Scientist: The starting design is a 91-residue minibinder against small ribosomal subunit protein uS10.

Target: MAREKIRIRVQSYDHELVDAAVRKIVETAKATRAKVAGPIPLPTERRLYTVLRSPHVDKRSMEHFERKVHRRLIDIRDPTSETINALMEVELPTGIDIEIKL

Starting binder: ESPEEYFERLLERAVRRARRRHRGVSPETFRRLANFYARISRRRARRVIRRARRRGERDVDEIRERLEHAVYIFALFFESALEEEEEEAAQ

Co-folded model of the target and the binder:
Amino acid sequence: MAREKIRIRVQSYDHELVDAAVRKIVETAKATRAKVAGPIPLPTERRLYTVLRSPHVDKRSMEHFERKVHRRLIDIRDPTSETINALMEVELPTGIDIEIKL
Amino acid sequence: ESPEEYFERLLERAVRRARRRHRGVSPETFRRLANFYARISRRRARRVIRRARRRGERDVDEIRERLEHAVYIFALFFESALEEEEEEAAQ
């Protein structure tokens, strides 16, 4: 068991997609007897965009729309090659961003 | 072009891109990691194609999209492993 851990960050504007992906990842890792820490919620990122009413901008705060980026961190400890096999085969929904640190 | 040929073309392209992006990894280690992760990705691709054939699926675009996703996942794991190797060599 030379590899110490696998860290996975999952994020999306759609919290239902994030939670579904996290559930599958955790279930998959546990099925291979790896130890799972998390999911740990990371600070929600708020992204703002502005819709202008006209070519003339007279109020900066008018018509602001907020989108929240939901983020989760999963640490998988004591992974085996079987853990990596399973994680690579899990079906994840489209529309989420995944970052993996091995 | 068959689904299998399409997948292999995408996989080969991803491996070439990874080589260019991760020149700090020795050729031996690069090949070992590529073979390991590619084997897993091929298994997923074969499953996708077998399922489509069993169900009589005719939507070529859907099948190709699933194969593209398999290569995308391959690249995520493979390049993360390459980054780890580069970090260890730079200690």
């Amino acid at each position: 068991m030379a590899r110490e851990k696998i860290r996975i960050r999952v994020q999306s504007y759609d919290h239902e997609l994030v939670d579904a992906a996290v559930r599958k990842i955790v279930e998959t890792a546990k099925a291979t007897r790896a130890k799972v820490a998390g999911p740990i919620p990371l600070p929600t990122e708020r992204r703002l965009y502005t819709v202008l009413r006209s070519p003339h901008v007279d109020k900066r705060s008018m018509e602001h729309f907020e989108r929240k980026v939901h983020r989760r961190l999963i640490d998988i400890r004591d992974p085996t090659s079987e853990t990596i096999n399973a994680l690579m085969e899990v079906e994840l929904p489209t529309g989420i961003d995944i970052e993996i640190k091995l | 072009e068959s689904p299998e040929e399409y997948f292999e073309r995408l996989l080969e392209r991803a491996v070439r891109r990874a080589r260019r992006r991760h020149r700090g990894v020795s050729p031996e280690t690069f090949r070992r990691l590529a073979n390991f992760y590619a084997r897993i990705s091929r298994r997923r691709a074969r499953r996708v194609i077998r399922r489509a054939r069993r169900r009589g699926e005719r939507d070529v675009d859907e099948i190709r999209e699933r194969l593209e996703h398999a290569v995308y996942i391959f690249a995520l794991f493979f390049e993360s492993a390459l980054e780890e190797e580069e970090e260890e060599a730079a200690q």

How does it sit?

Colleague: All structures and binding effects here come from computation, not measurement. On binder helix 2, F36, Y37 and I40 cover a target helix around I84 and M88. Binder R43 and R47 form salt bridges with target E89, while R44 hydrogen-bonds to the target backbone at M88 and V90. On helix 3, F77 nestles among target I84, L87, M88, I100 and L102, and binder E84 and E87 pair with target K101.

Scientist: Is S41W+F77T favourable or unfavourable for binding?

Colleague: Strongly unfavourable, by prediction. Binder S41 only grazes target M88, whereas F77 fills a hydrophobic patch. Small, polar threonine probably cannot replace that ring, though the tryptophan may also hurt.

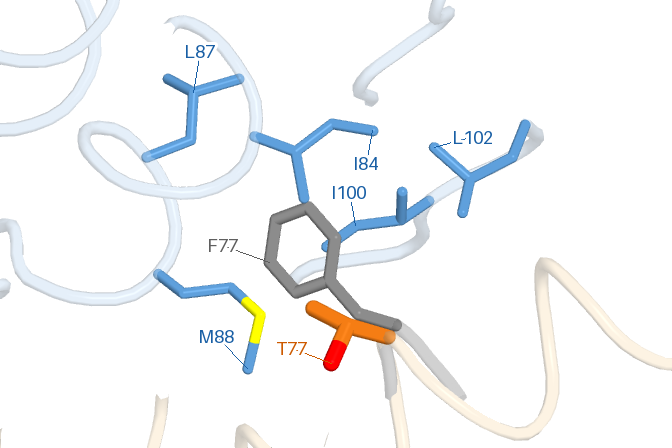
F77T overlaid on the earlier pose, with the old side chain gray, the new one orange, and target I84, L87, M88, I100 and L102 blue. In every panel, a dashed line is a polar contact in that particular model; the discussion ignores those that don't recur across predictions.

Scientist: Would G24P be a gain or a loss?

Colleague: A predicted loss. This binder loop residue has no stable contact with the target, so contacts don't explain it. Proline may restrict a turn that glycine allows.

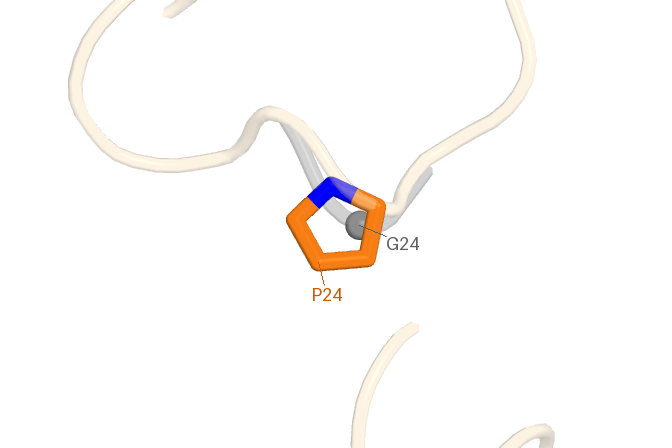
G24P, with no target residue near enough to draw.

Scientist: Would Y37M+E84M be preferred over the running best?

Colleague: No, the starting design is predicted to bind better. The step removes a ring lying against target I84 and M88, and a salt bridge to target K101. The variant has no reliable pose, and I can't separate the two effects.

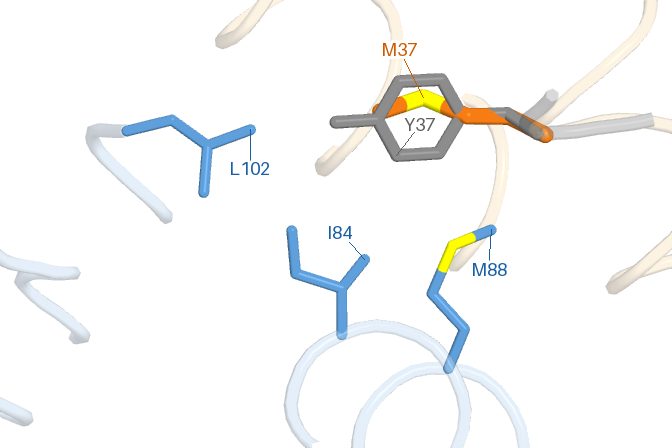
Y37M with target I84, M88 and L102.

Scientist: Any binding penalty from Y72W+L76Y?

Colleague: Yes, a computed penalty. On helix 3, Y72 brushes target I98 and L76 rests on target I100. Larger aromatics may fit poorly against that strand.

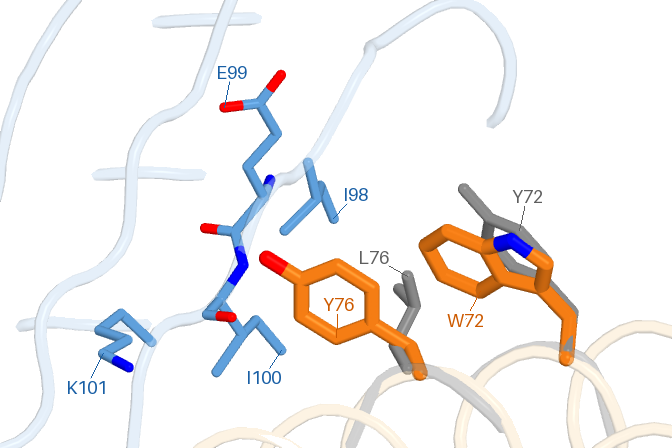
Y72W+L76Y overlaid on the earlier pose, beside target I98, E99, I100 and K101.

Scientist: Is F74I+A81F favourable or unfavourable?

Colleague: Unfavourable, as modelled. Both helix 3 positions are peripheral, just reaching target M88 and L102 respectively. Those contacts explain little; the binder's own packing might suffer.

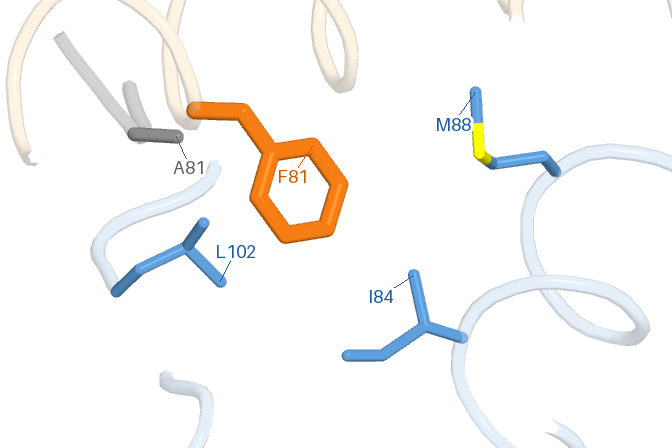
A81F with target I84, M88 and L102.

Scientist: Is I40M a gain or a loss?

Colleague: An expected loss. Binder I40 lies against target N85 and M88. Methionine is also hydrophobic, so isoleucine's compact, branched shape may be what matters.

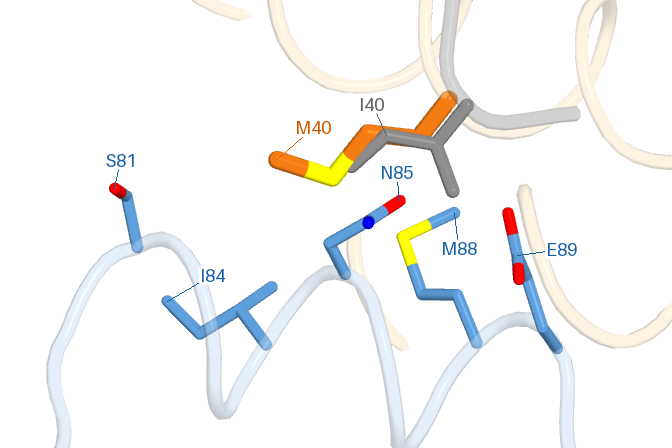
I40M with target S81, I84, N85, M88 and E89.

Scientist: Would R44N+F77K beat the running best?

Colleague: No, the starting design is predicted to bind far better. Asparagine is probably too short for binder R44's hydrogen bonds to the target backbone, and lysine brings charge to the hydrophobic patch. Either could be costly.

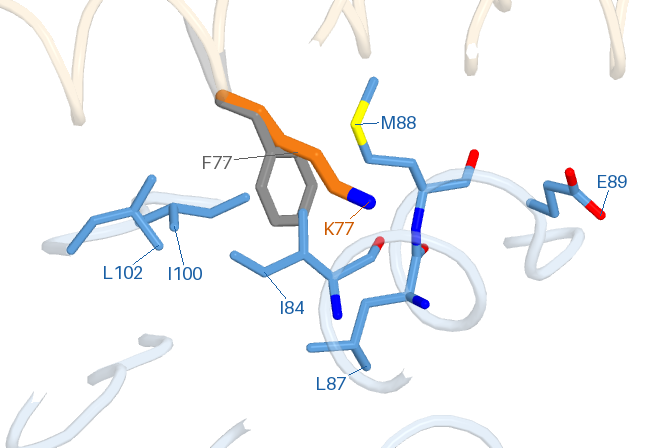
F77K overlaid on the earlier pose, among target I84, L87, M88, E89, I100 and L102.

Scientist: Any penalty from E84R?

Colleague: None; it's a large predicted bonus, and this becomes the running best. Binder E84's salt bridge to target K101 goes, R84 only skims target L102, and binder F77 stops packing against that leucine. These contacts don't explain the gain. Arginine might suit the negatively charged end of the target chain at L102.

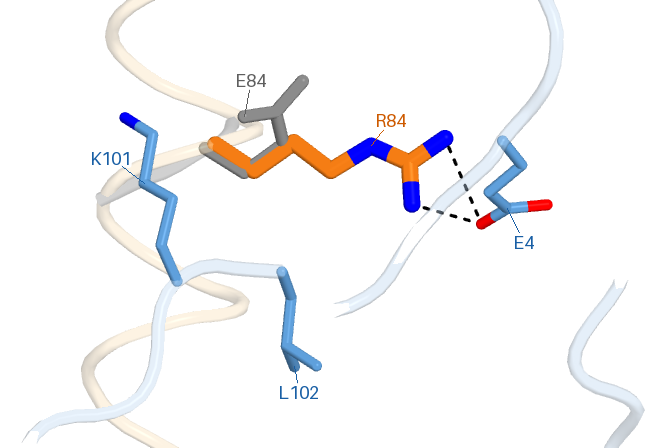
E84R with target E4, K101 and L102.

Scientist: On that background, is I73M+S80A favourable or unfavourable?

Colleague: Favourable in the prediction, so both mutations carry forward. Binder M73 keeps the contact with target M88 and also reaches L92. Binder A80 gives up serine's hydrogen bonds to the backbone of target I100 and L102 but still sits against both, plausibly suiting their nonpolar side chains. Elsewhere, binder R44 and H69 gain hydrogen bonds to the target backbone at E89 and V90, respectively. Neither mutation can be credited alone.

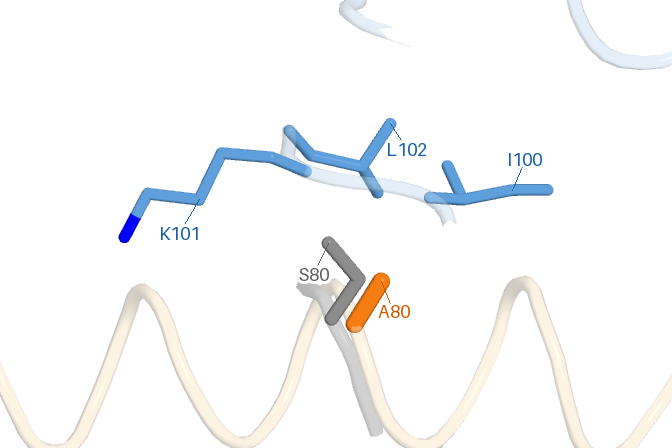
S80A with target I100, K101 and L102.

Scientist: Would H69Q+L76A be a gain or a loss?

Colleague: A computed gain, and both are kept. On helix 3, H69 touches target E91 and L92 and bonds to the backbone of V90 and L92; Q69 retains only the L92 bond. Binder A76 largely withdraws from target I98 and I100, while binder Y72 now lies against I98, hydrogen-bonding to its backbone and to target D97. That may outweigh the losses, which include binder M73's contact with target L92.

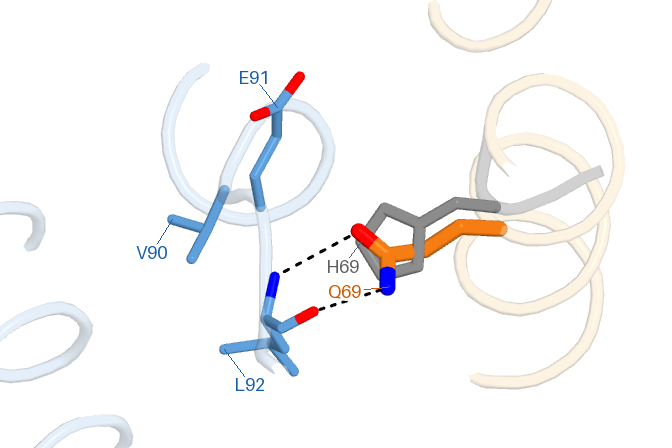
H69Q with target V90, E91 and L92.

Scientist: Would R44V+A80Y be preferred over the running best?

Colleague: No, the running best is predicted to bind far better. Binder V44 still touches target E89, but its side chain cannot hydrogen-bond. Binder Y80 keeps target L102 and loses I100, perhaps being too bulky. The binder shifts, breaking its Q69 bond to target L92 and its Y72 bond to target D97. New contacts, including those with target T94 and G95, apparently don't compensate.

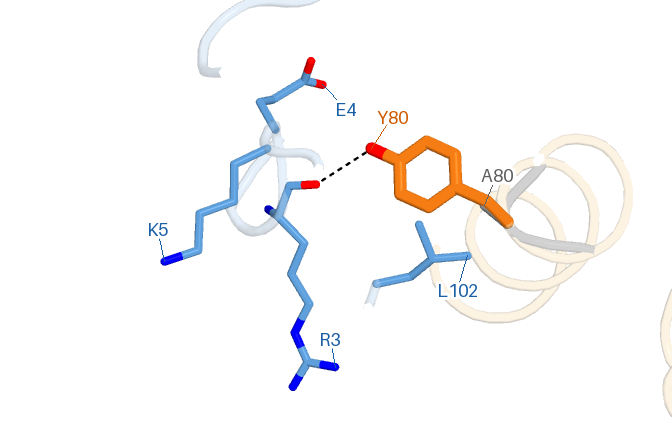
A80Y with the old binder overlaid on the new pose, beside target R3, E4, K5 and L102.

Scientist: Any penalty from Y37F+Q69A?

Colleague: None predicted, and no bonus either, so the running best stands. Binder F37 still covers target M88, suggesting the hydroxyl is dispensable. Binder A69 loses the bond to target L92, while binder A76 settles against target I100. These effects could be small or could cancel.

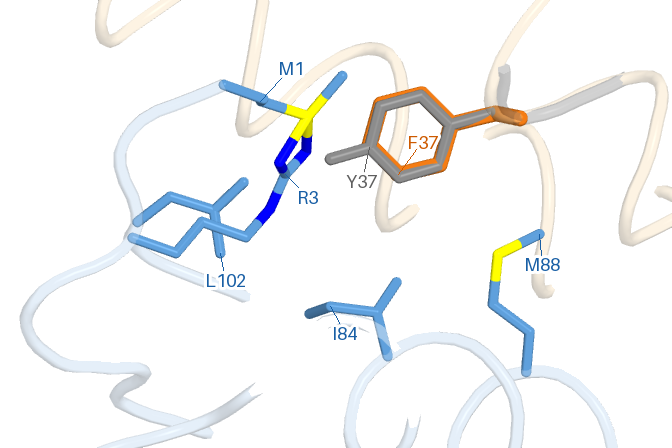
Y37F with target M1, R3, I84, M88 and L102.

Scientist: Is F36W favourable or unfavourable?

Colleague: Neither; it is modelled as neutral and isn't kept. Binder F36 by now only grazes target I84, while tryptophan reaches target M1, S81 and I84. Extra contact at this edge seems to add little.

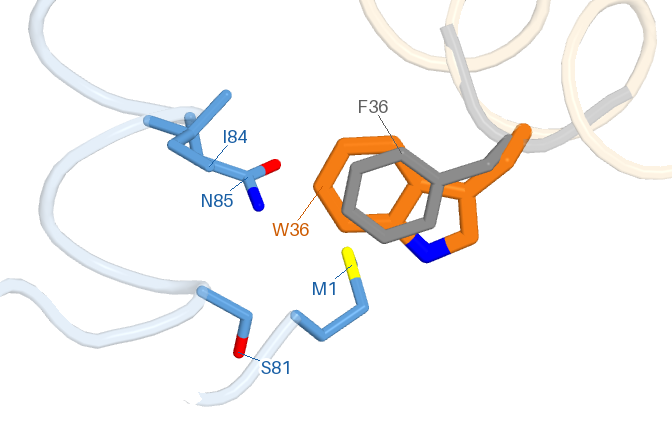
F36W with target M1, S81, I84 and N85.

Scientist: Is R47V a gain or a loss?

Colleague: Neither one, by prediction, so R47 stays. Valine drops the salt bridge to target E89, which may be redundant because binder R43 also pairs with it.

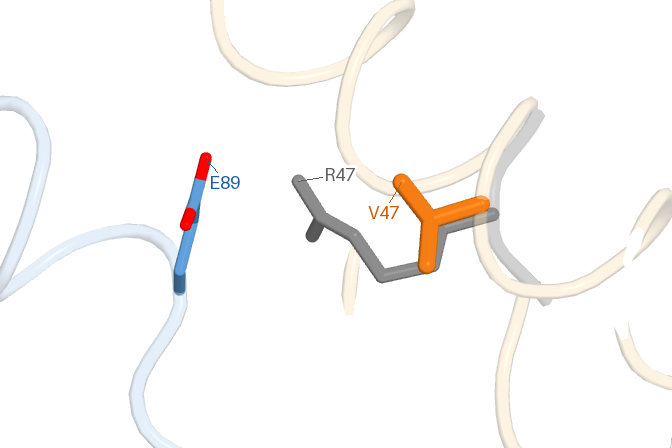
R47V with target E89.

Scientist: Would R44E+F77R be preferred?

Colleague: No, the running best is expected to bind far better. Glutamate cannot donate binder R44's hydrogen bonds and may repel target E89, while arginine puts charge where F77 meets hydrophobic residues. That is inference, since no dependable pose emerges.

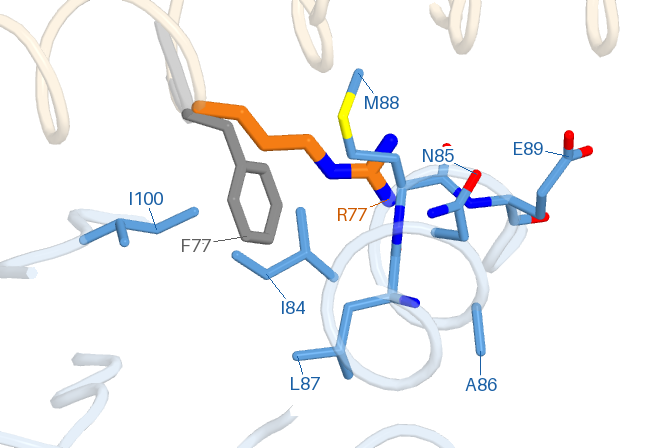
F77R overlaid on the earlier pose, with target residues including I84, L87, M88 and I100.

Scientist: Any penalty from A76L+E87R?

Colleague: No computed penalty or bonus, so neither is kept. Binder L76 regains target I98 and I100, while binder M73 loses I98. Binder R87 trades the salt bridge with target K101 for a nearby like charge and a hydrogen bond to target L102's backbone. The trades may balance.

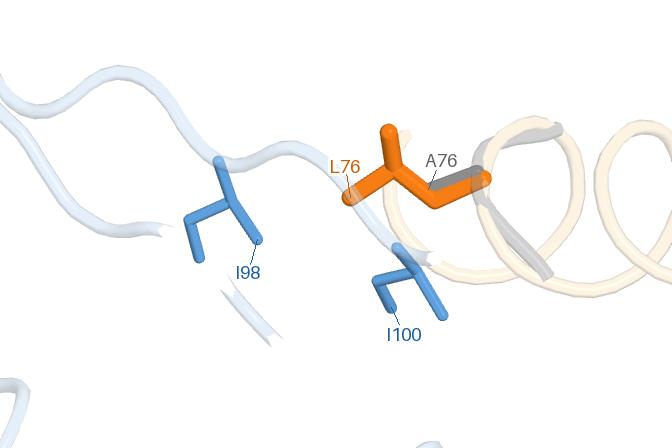
A76L with target I98 and I100.

Scientist: Which design is best overall?

Colleague: The one carrying H69Q+I73M+L76A+S80A+E84R. It is predicted to bind far better than the start, with a confidently modelled interface.

Final binder: ESPEEYFERLLERAVRRARRRHRGVSPETFRRLANFYARISRRRARRVIRRARRRGERDVDEIRERLEQAVYMFAAFFEAALEREEEEAAQ

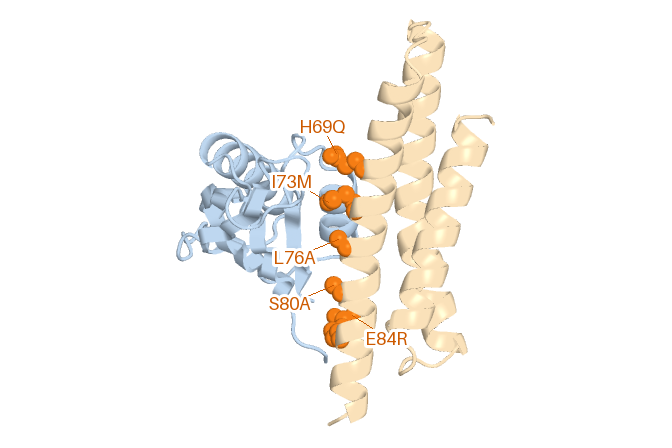
The final complex, with the target pale blue, the binder pale orange and side chains that differ from the start as orange spheres.

Scientist: So what does this target want from a binder?

Colleague: The predictions favour a hydrophobic centre, with binder F77 among target I84, L87, M88 and I100, supported by isoleucine at binder position 40 and probably an aromatic ring at 37. Beside it, binder R44 bonds to the target backbone and R43 pairs with target E89. Along helix 3 they favour arginine at 84, the only gain isolated to one mutation, and the combination of Q69, M73, A76 and A80, with Y72 engaging the target strand. Binder positions 36 and 47 look more tolerant.

They argue against proline at binder position 24, and against polar or charged residues at 77, replacing R44, or adding aromatic bulk along helix 3, though those last three lessons rest on paired mutations.